# Exploring a minibinder for a DUF5666 domain-containing protein

The target is a DUF5666 domain-containing protein from Paracoccaceae.

Target sequence: MKTFLTSALLSVALVVPAFAEPRPMPVRGEVQSFAPGELTVLSRNGEALNIKTPDNLQIVSIIPRKVTDIAVGDAVSTTAVPNDAGGLTALQVSILPAAAAGANQGQHPWDAAPDSVMTNATISGVAEGASENQITMKFGDKTVKMEVPETAPVVAFGPGDASLLAKGKEVFIVALKGDDGSLKTDRVIVESNGVKPPM

Starting binder: SSSSFSSFSSSSLSRRERREKIKAMMEELLSLPPSEAIALLSIFVKLMREEYLSEDEDEDEELTEEAREAFYVAQLIFLQLVIAAALEQ

Predicted complex (target, then binder):
């Protein structure tokens, strides 16, 4: 007869429903291959990731925009870093679909670059300058100004298709990681129109 | 099935109980269709801000690691929903 305490540990394992439910995980990298049911991405840290995809994978293209395409009342998601003047400099500005307006507004740390923050907000002002453009955003009772250099992509999103998923194209994916370490996604944003996913 | 959003009340719960419920809401959002998840996302974000930011709104304090992770996950859910909304327009 075994007298180990492993029977207590076994009963804990049997009681634990997968607390490790699917967890969201960003995947930023380039396409290595795409075949029905599987997208392989070389992540920016050099790891090849195999991502399970459905037959109806939603493929999203990137539409380049200009700062002048941003209108007061637009919903945006921005990535920015602190600048030497005590303000924020945009790394990207994404113009959101109207259906996402008002959702998740606020400002929080982000992982796209060191010290970066994301801001989801409503545009309240756009100023064009000879040397630098600026946007003004509102969320709740707060107003934030942000410099938008010419190097920062301004984008919107639209429909794409599987032809965009060519080897070497960059993607942004919110994958769900399961208990067994498997990755799956229903949606992918793909480099298109000369623009890499900026988020 | 009983939604983690249907009867949430923070006034009588301990901090641990509130954070467990917020975690359950996060997991539910990950499993919902996008249109349903968008409708509930503002409630989730409001509860997270009330729980995590007010605790950390002392002038000299930074966000806790729990708050950073919670907002990070909320942003990932939001981006996935933005992607879905772009295709429906």
């Amino acid at each position: 007869m075994k007298t180990f305490l492993t029977s207590a540990l076994l009963s804990v394992a049997l009681v634990v429903p997968a607390f490790a439910e699917p967890r969201p995980m960003p995947v930023r990298g380039e396409v290595q291959s795409f075949a029905p049911g599987e997208l392989t991405v070389l992540s920016r840290n050099g790891e090849a990731l195999n991502i399970k995809t459905p037959d109806n994978l939603q493929i999203v293209s990137i539409i380049p925009r200009k700062v002048t395409d941003i209108a007061v009342g637009d919903a945006v998601s921005t990535t920015a870093v602190p600048n030497d003047a005590g303000g924020l400099t945009a790394l990207q500005v994404s113009i959101l679909p109207a259906a996402a307006a008002g959702a998740n507004q606020g400002q929080h740390p982000w992982d796209a670059a060191p010290d970066s923050v994301m801001t989801n907000a409503t545009i309240s002002g756009v100023a064009e300058g000879a040397s630098e453009n600026q946007i003004t955003m509102k969320f709740g009772d707060k107003t934030v100004k942000m410099e938008v250099p010419e190097t920062a992509p301004v984008v919107a999103f639209g429909p794409g298709d599987a032809s965009l998923l060519a080897k070497g194209k960059e993607v942004f994916i919110v994958a769900l990681k399961g208990d067994d370490g498997s990755l799956k996604t229903d949606r992918v944003i793909v480099e298109s129109n000369g623009v890499k996913p900026p988020m | 099935s009983s939604s983690s959003f249907s009867s949430f009340s923070s006034s009588s719960l301990s901090r641990r109980e509130r954070r467990e419920k917020i975690k359950a809401m996060m997991e539910e959002l990950l499993s919902l269709p996008p249109s349903e998840a968008i409708a509930l996302l503002s409630i989730f974000v409001k509860l997270m801000r009330e729980e995590y930011l007010s605790e950390d709104e002392d002038e000299d304090e930074e966000l806790t690691e729990e708050a950073r992770e919670a907002f990070y996950v909320a942003q990932l859910i939001f981006l996935q929903l933005v992607i879905a909304a772009a295709l429906e327009q």

All structures and binding outcomes described here are computer predictions, not measurements.

## 1. What does p.Tyr72Phe do to the starting binder?

Result: The candidate ranks far better and becomes the current lead.

In binder helix 4, Tyr72 lies against target Pro26, Trp110 and Asp111 and hydrogen-bonds to Asp111. Phenylalanine keeps those neighbours without the bond, while binder helix 2 gains contacts with target Glu21, Pro22 and Pro24. The ring seems sufficient here, and in this setting, removing the hydroxyl may let the binder settle more favorably.

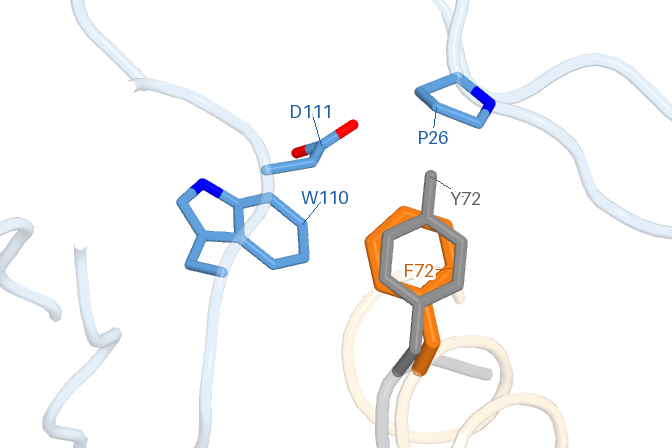
The p.Tyr72Phe replacement, with the old side chain gray, the new one orange, and target Pro26, Trp110 and Asp111 blue. Throughout, dashed lines are the polar contacts of just the one model drawn; the text goes by what most predictions agree on, which may be fewer bonds.

## 2. How does adding a charge with p.Gln80Arg play out?

Result: It ranks about level with the current lead and is not kept.

Binder Gln80, in helix 4, touches target Val174 and Arg187. Arginine also reaches Leu176, forms a salt bridge with Asp186 and makes a backbone hydrogen bond to Arg187. However, it sits near Arg187's positive charge, and the recent helix 2 contacts disappear, so gains and losses may cancel.

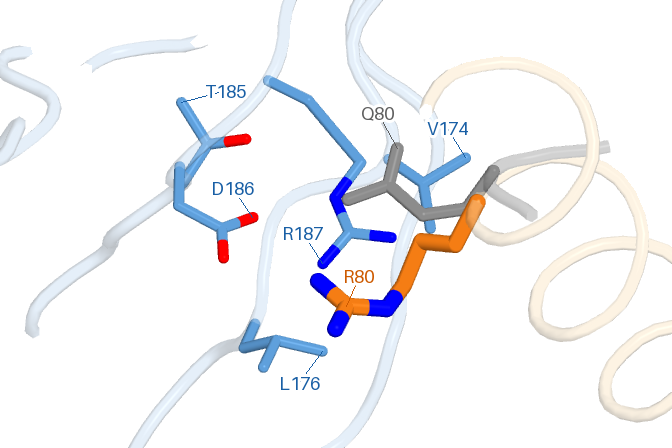
The p.Gln80Arg replacement beside target Val174, Leu176, Asp186 and Arg187.

## 3. What happens when p.Ile83Ala trims helix 4?

Result: The ranking hardly moves, and the current lead stays.

Alanine keeps the isoleucine's contacts with target Phe157 and Ile189 but loses Val60. The binder shifts, bringing its Ser42 against target Ala103 and Asn104, which may compensate for the smaller hydrophobic side chain.

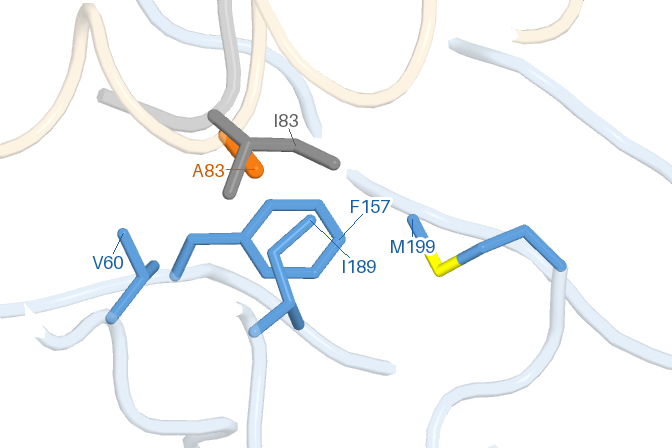
The p.Ile83Ala replacement near target Val60, Phe157 and Ile189.

## 4. How does a larger side chain, p.Val73Trp, fare?

Result: This candidate ranks worse and is set aside.

Val73, in binder helix 4, nestles against target Phe19 and Pro24. Tryptophan keeps Pro24 but trades Phe19 for Arg23. A compact side chain may fit this nonpolar spot more easily than a bulky double ring.

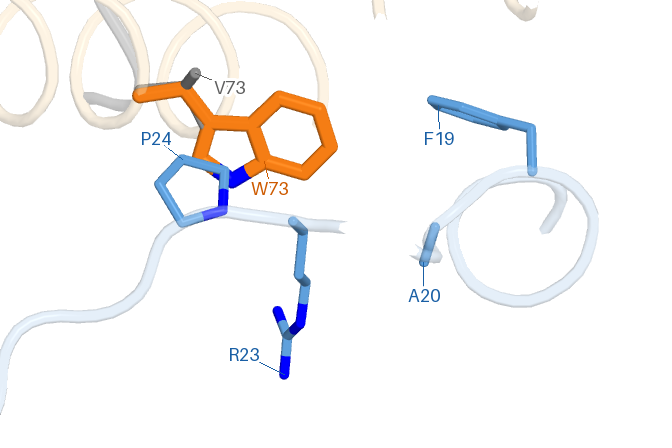
The p.Val73Trp replacement with target Phe19, Arg23 and Pro24.

## 5. What comes of pairing p.Phe72Tyr with p.Gln80Arg?

Result: The pair roughly ties with the current lead, so neither replacement is adopted.

Binder Tyr72 regains its hydrogen bond to target Asp111, and binder Arg80 again pairs with target Asp186, while helix 2 loses contacts. Tyrosine's earlier disadvantage does not show, suggesting that the preference at position 72 depends on the rest of the interface.

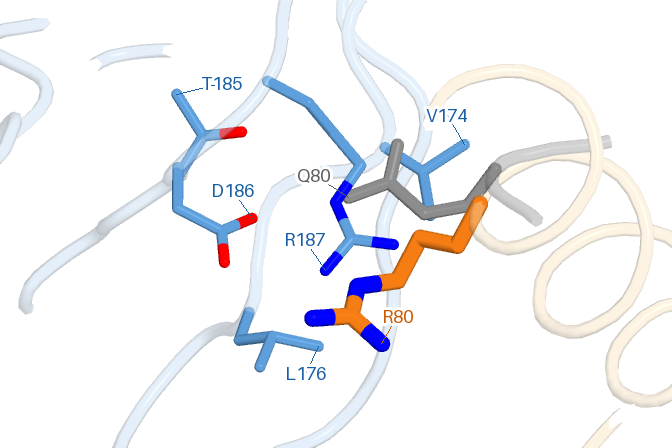
The p.Gln80Arg replacement among target Val174, Leu176, Asp186 and Arg187.

## 6. What is the effect of p.Met26Gln in helix 2?

Result: The design ranks worse, and methionine stays.

Binder Met26 rests on target Phe19, Pro22 and Pro24, whereas glutamine only grazes the prolines. Binder Lys23 also loses its hydrogen bond to the backbone of target Glu21. With the binder seated this way, a polar amide is probably a poor substitute for flexible, hydrophobic methionine.

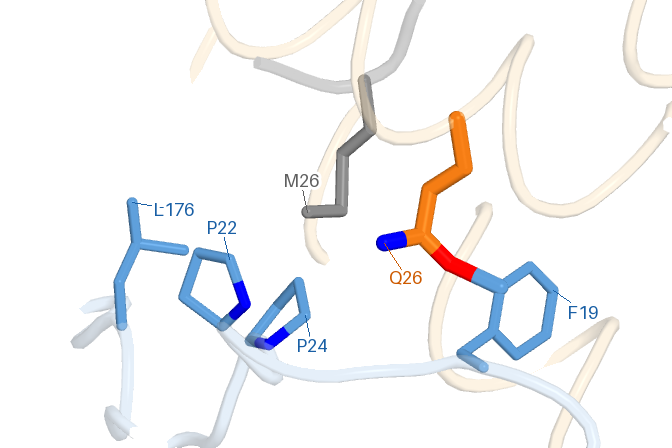
The p.Met26Gln replacement near target Phe19, Pro22 and Pro24.

## 7. Where does a charge reversal, p.Arg49Glu, land?

Result: It ranks about the same and is not carried forward.

Arg49, in binder helix 3, only brushes target His108, and glutamate makes no lasting contact. The position seems too peripheral for its charge to matter much.

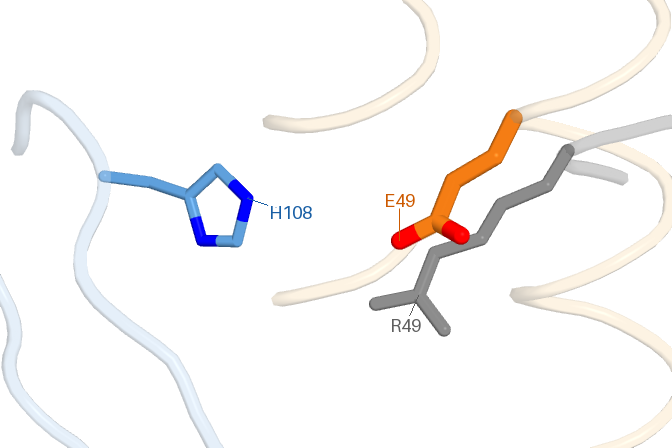
The p.Arg49Glu replacement and target His108.

## 8. How do p.Phe72Tyr and p.Ala86Leu do together?

Result: They rank far worse, and both are dropped.

Binder Tyr72 restores the hydrogen bond to target Asp111. Farther along helix 4, Leu86 keeps alanine's contact with target Phe157 and adds Pro97, while binder Ile38 leaves target Ala99. Undoing the first candidate's large gain could account for the fall, but leucine's own effect on the current lead is untested.

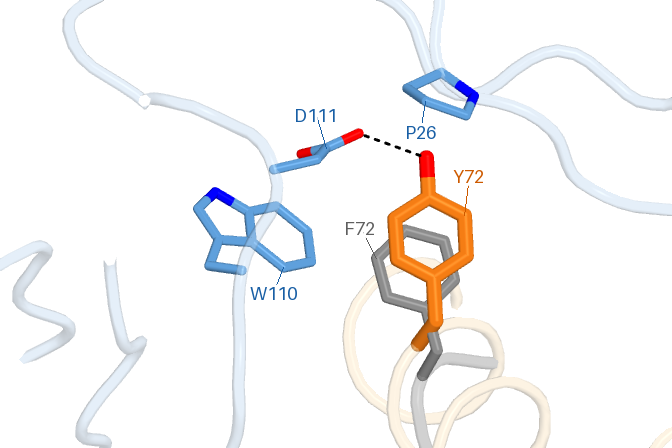
The p.Phe72Tyr replacement against target Pro26, Trp110 and Asp111.

## 9. What follows from p.Met26Tyr plus p.Ala74Tyr?

Result: The current lead stands, as this candidate ranks far worse.

Binder Tyr26 retains target Phe19 but loses Pro22 and Pro24. In helix 4, Tyr74 merely skims target Asn104, as alanine does. The binder moves, and helix 2 sheds further contacts. Added bulk may be responsible, though neither ring can be blamed alone.

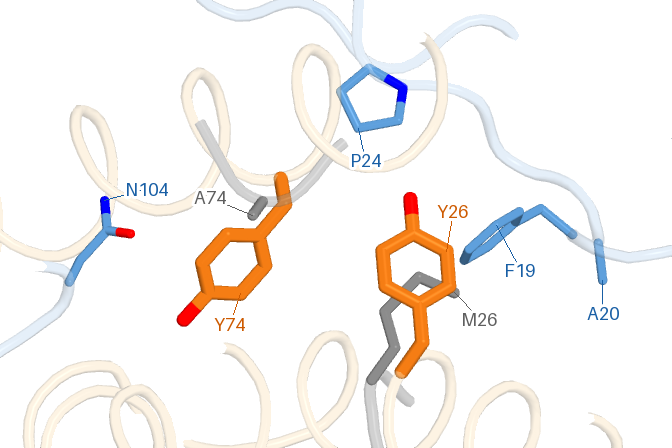
The p.Met26Tyr and p.Ala74Tyr replacements near target Phe19, Pro24 and Asn104, with the old binder overlaid on the new pose.

## 10. What comes of combining p.Gln80Arg and p.Ile83Ala?

Result: The combination ranks better and becomes the current lead, retaining Phe72.

Binder Arg80 adds the salt bridge to target Asp186 and a backbone hydrogen bond to Arg187. Binder Ala83 gives up target Val60 and Phe157, keeps Ile189 and meets Arg187. The binder shifts: its Glu27 now engages target Ala20 and the Glu21 backbone, and its Leu30 takes over from Met26 on target Pro24.

Each replacement alone makes little difference, so the gain belongs to the pair. Perhaps the smaller residue at 83 permits a position that suits arginine.

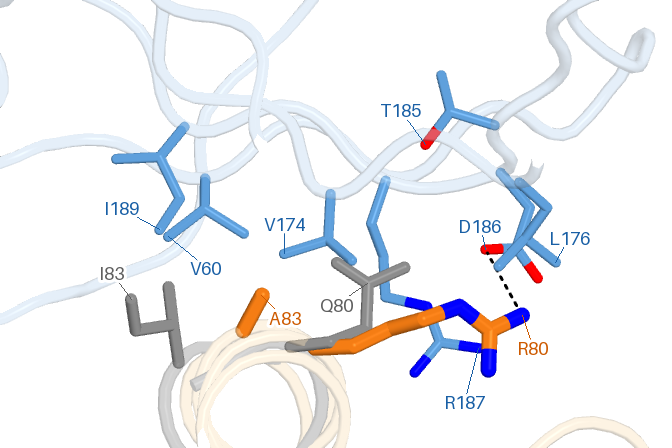
The p.Gln80Arg and p.Ile83Ala replacements with target Val60, Val174, Asp186, Arg187 and Ile189.

## 11. How does p.Arg49Glu fare in this background?

Result: The ranking is essentially unchanged, and arginine stays.

Binder residue 49 swaps a glancing contact with target Gly106 for equally faint ones with Gln105 and His108. Binder Gln75 rearranges its hydrogen bonds, but again neither charge at 49 appears preferred.

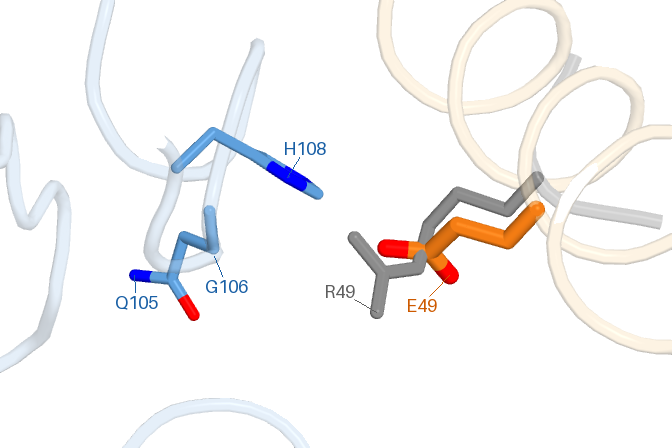
The p.Arg49Glu replacement near target Gln105, Gly106 and His108.

## 12. What happens with p.Met26Gln and p.Phe72Tyr?

Result: This candidate ranks on a par with the current lead and is not adopted.

Binder Gln26 has no stable target contact, while Tyr72 again hydrogen-bonds to target Asp111. In the current lead, Met26 rests only on target Phe19, so there may be less to lose than before. As in candidate 5, tyrosine is tolerated in a binder carrying Arg80, although the contacts do not reveal why.

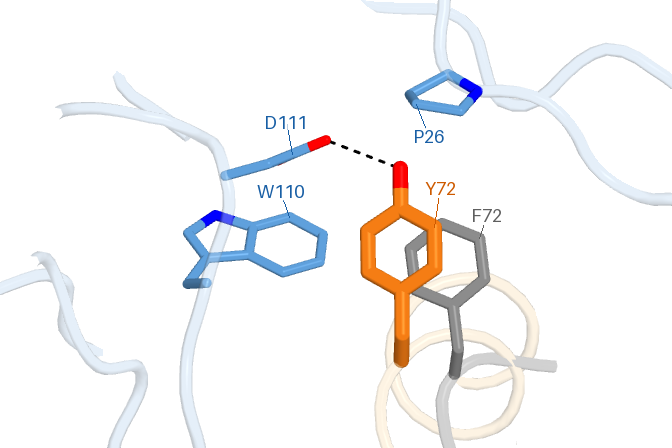
The p.Phe72Tyr replacement beside target Pro26, Trp110 and Asp111.

## 13. What does p.Thr64Lys do in a binder loop?

Result: It ranks much like the current lead, which is retained.

Neither threonine nor lysine makes steady contact with the target from this loop, which probably explains the tolerance for an added charge.

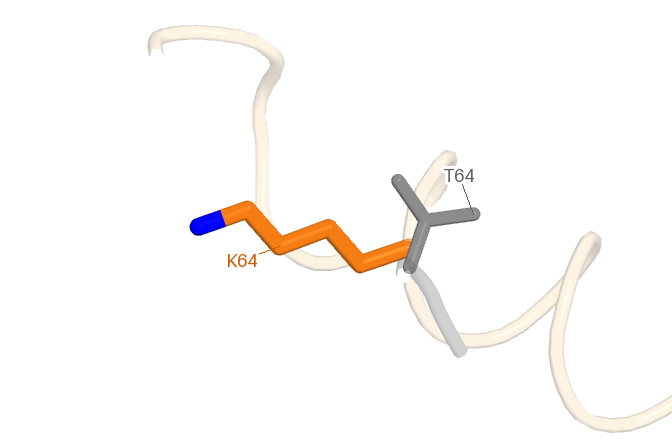
The p.Thr64Lys replacement, with no target residue near enough to draw.

## 14. How do p.Phe78Leu and p.Arg80Phe play out?

Result: Together they rank worse, and neither is kept.

In binder helix 4, Leu78 holds on to target Asn104 and Asn120 but loses the ring's contacts with Leu96 and Ala103. Binder Phe80 still meets target Val174 and Arg187 and removes the like-charge pairing, but cannot form the Asp186 salt bridge. Lost packing, lost charge attraction or both could be responsible.

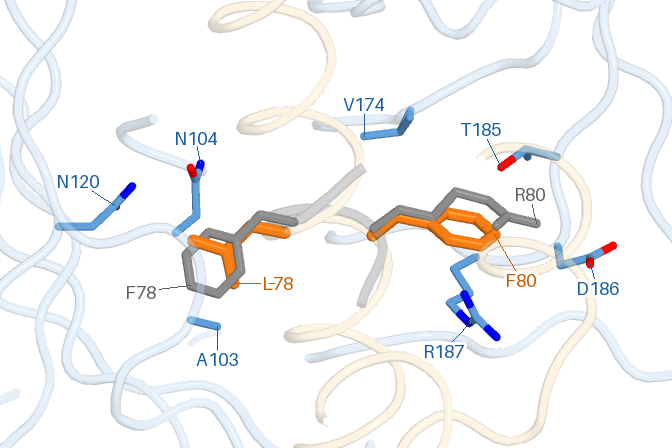
The p.Phe78Leu and p.Arg80Phe replacements with target Ala103, Asn104, Asn120, Val174, Asp186 and Arg187.

## 15. What is the effect of reversing a charge with p.Glu66Arg?

Result: Glutamate stays, because arginine ranks worse.

Glu66, in binder helix 4, leans on target Phe19, whereas arginine finds no consistent partner. Binder Glu27 also loses its hydrogen bond to the target Glu21 backbone. The cost may come from these losses rather than from charge itself.

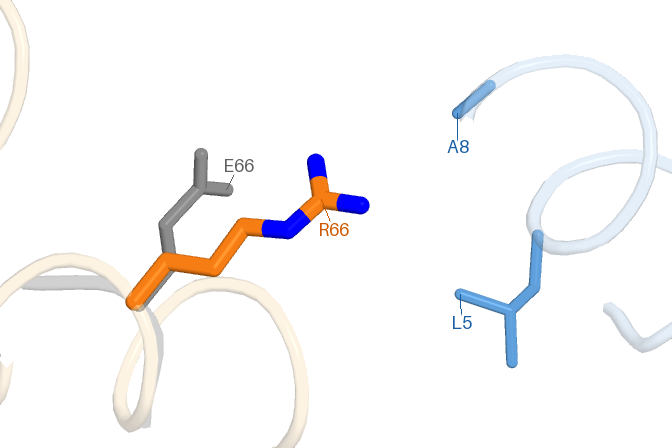
The p.Glu66Arg replacement with target Leu5 and Ala8, the old binder overlaid on the new pose.

## 16. Where does p.Gln89Glu land?

Result: It ranks about even with the current lead and is not taken up.

At the binder's C-terminus, Gln89 has no settled target contact. Glutamate touches target Pro97 and hydrogen-bonds to the Ala98 backbone. Such contacts may count for little at a flexible chain end.

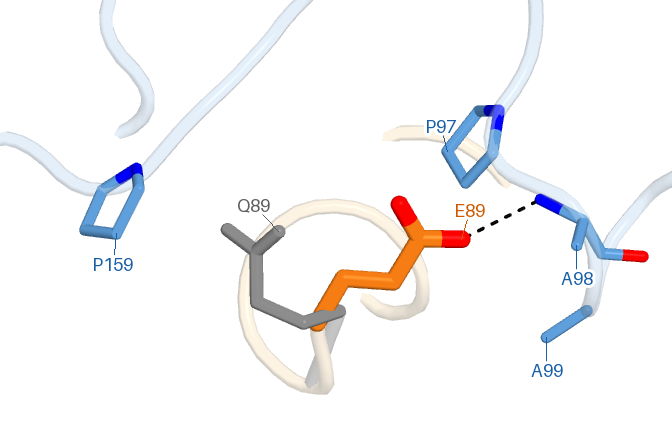
The p.Gln89Glu replacement near target Pro97, Ala98 and Ala99.

## The best design and what this target wants

Candidate 10 is the best overall, carrying p.Tyr72Phe, p.Gln80Arg and p.Ile83Ala. It ranks far better than the starting binder, and its interface is predicted with confidence.

Final binder: SSSSFSSFSSSSLSRRERREKIKAMMEELLSLPPSEAIALLSIFVKLMREEYLSEDEDEDEELTEEAREAFFVAQLIFLRLVAAAALEQ

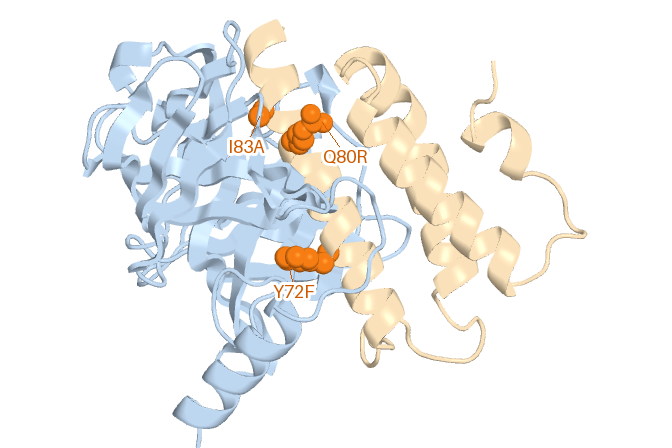
The final complex, with the target pale blue, the binder pale orange and side chains that differ from the start as orange spheres.

The predictions favor an interface built on a largely hydrophobic face of binder helix 4. Its Phe72, Leu76 and Leu79 gather around target Trp110, its Phe78 and Val82 cover target Leu96, and its Gln75 supplies hydrogen bonds to target Asn104, His108 and Asn120. Positions 75, 76, 79 and 82 are never varied, so their importance is inferred from the modelled structure alone.

Phenylalanine is the favored ring at binder position 72, although tyrosine is tolerated in the candidates with Arg80. Arginine at 80, reaching target Asp186, is favored together with a small alanine at 83, while neither helps alone. Around target Phe19 and Pro24, the predictions support keeping the binder's compact Val73, its Glu66 and its flexible, hydrophobic Met26, though methionine seems less critical once Arg80 and Ala83 are present.

On the binder, the predictions argue against tryptophan at 73, arginine at 66, and the pairs Tyr26 with Tyr74, Tyr72 with Leu86, and Leu78 with Phe80. The charge changes tried at peripheral positions 49, 64 and 89 make little difference to predicted binding.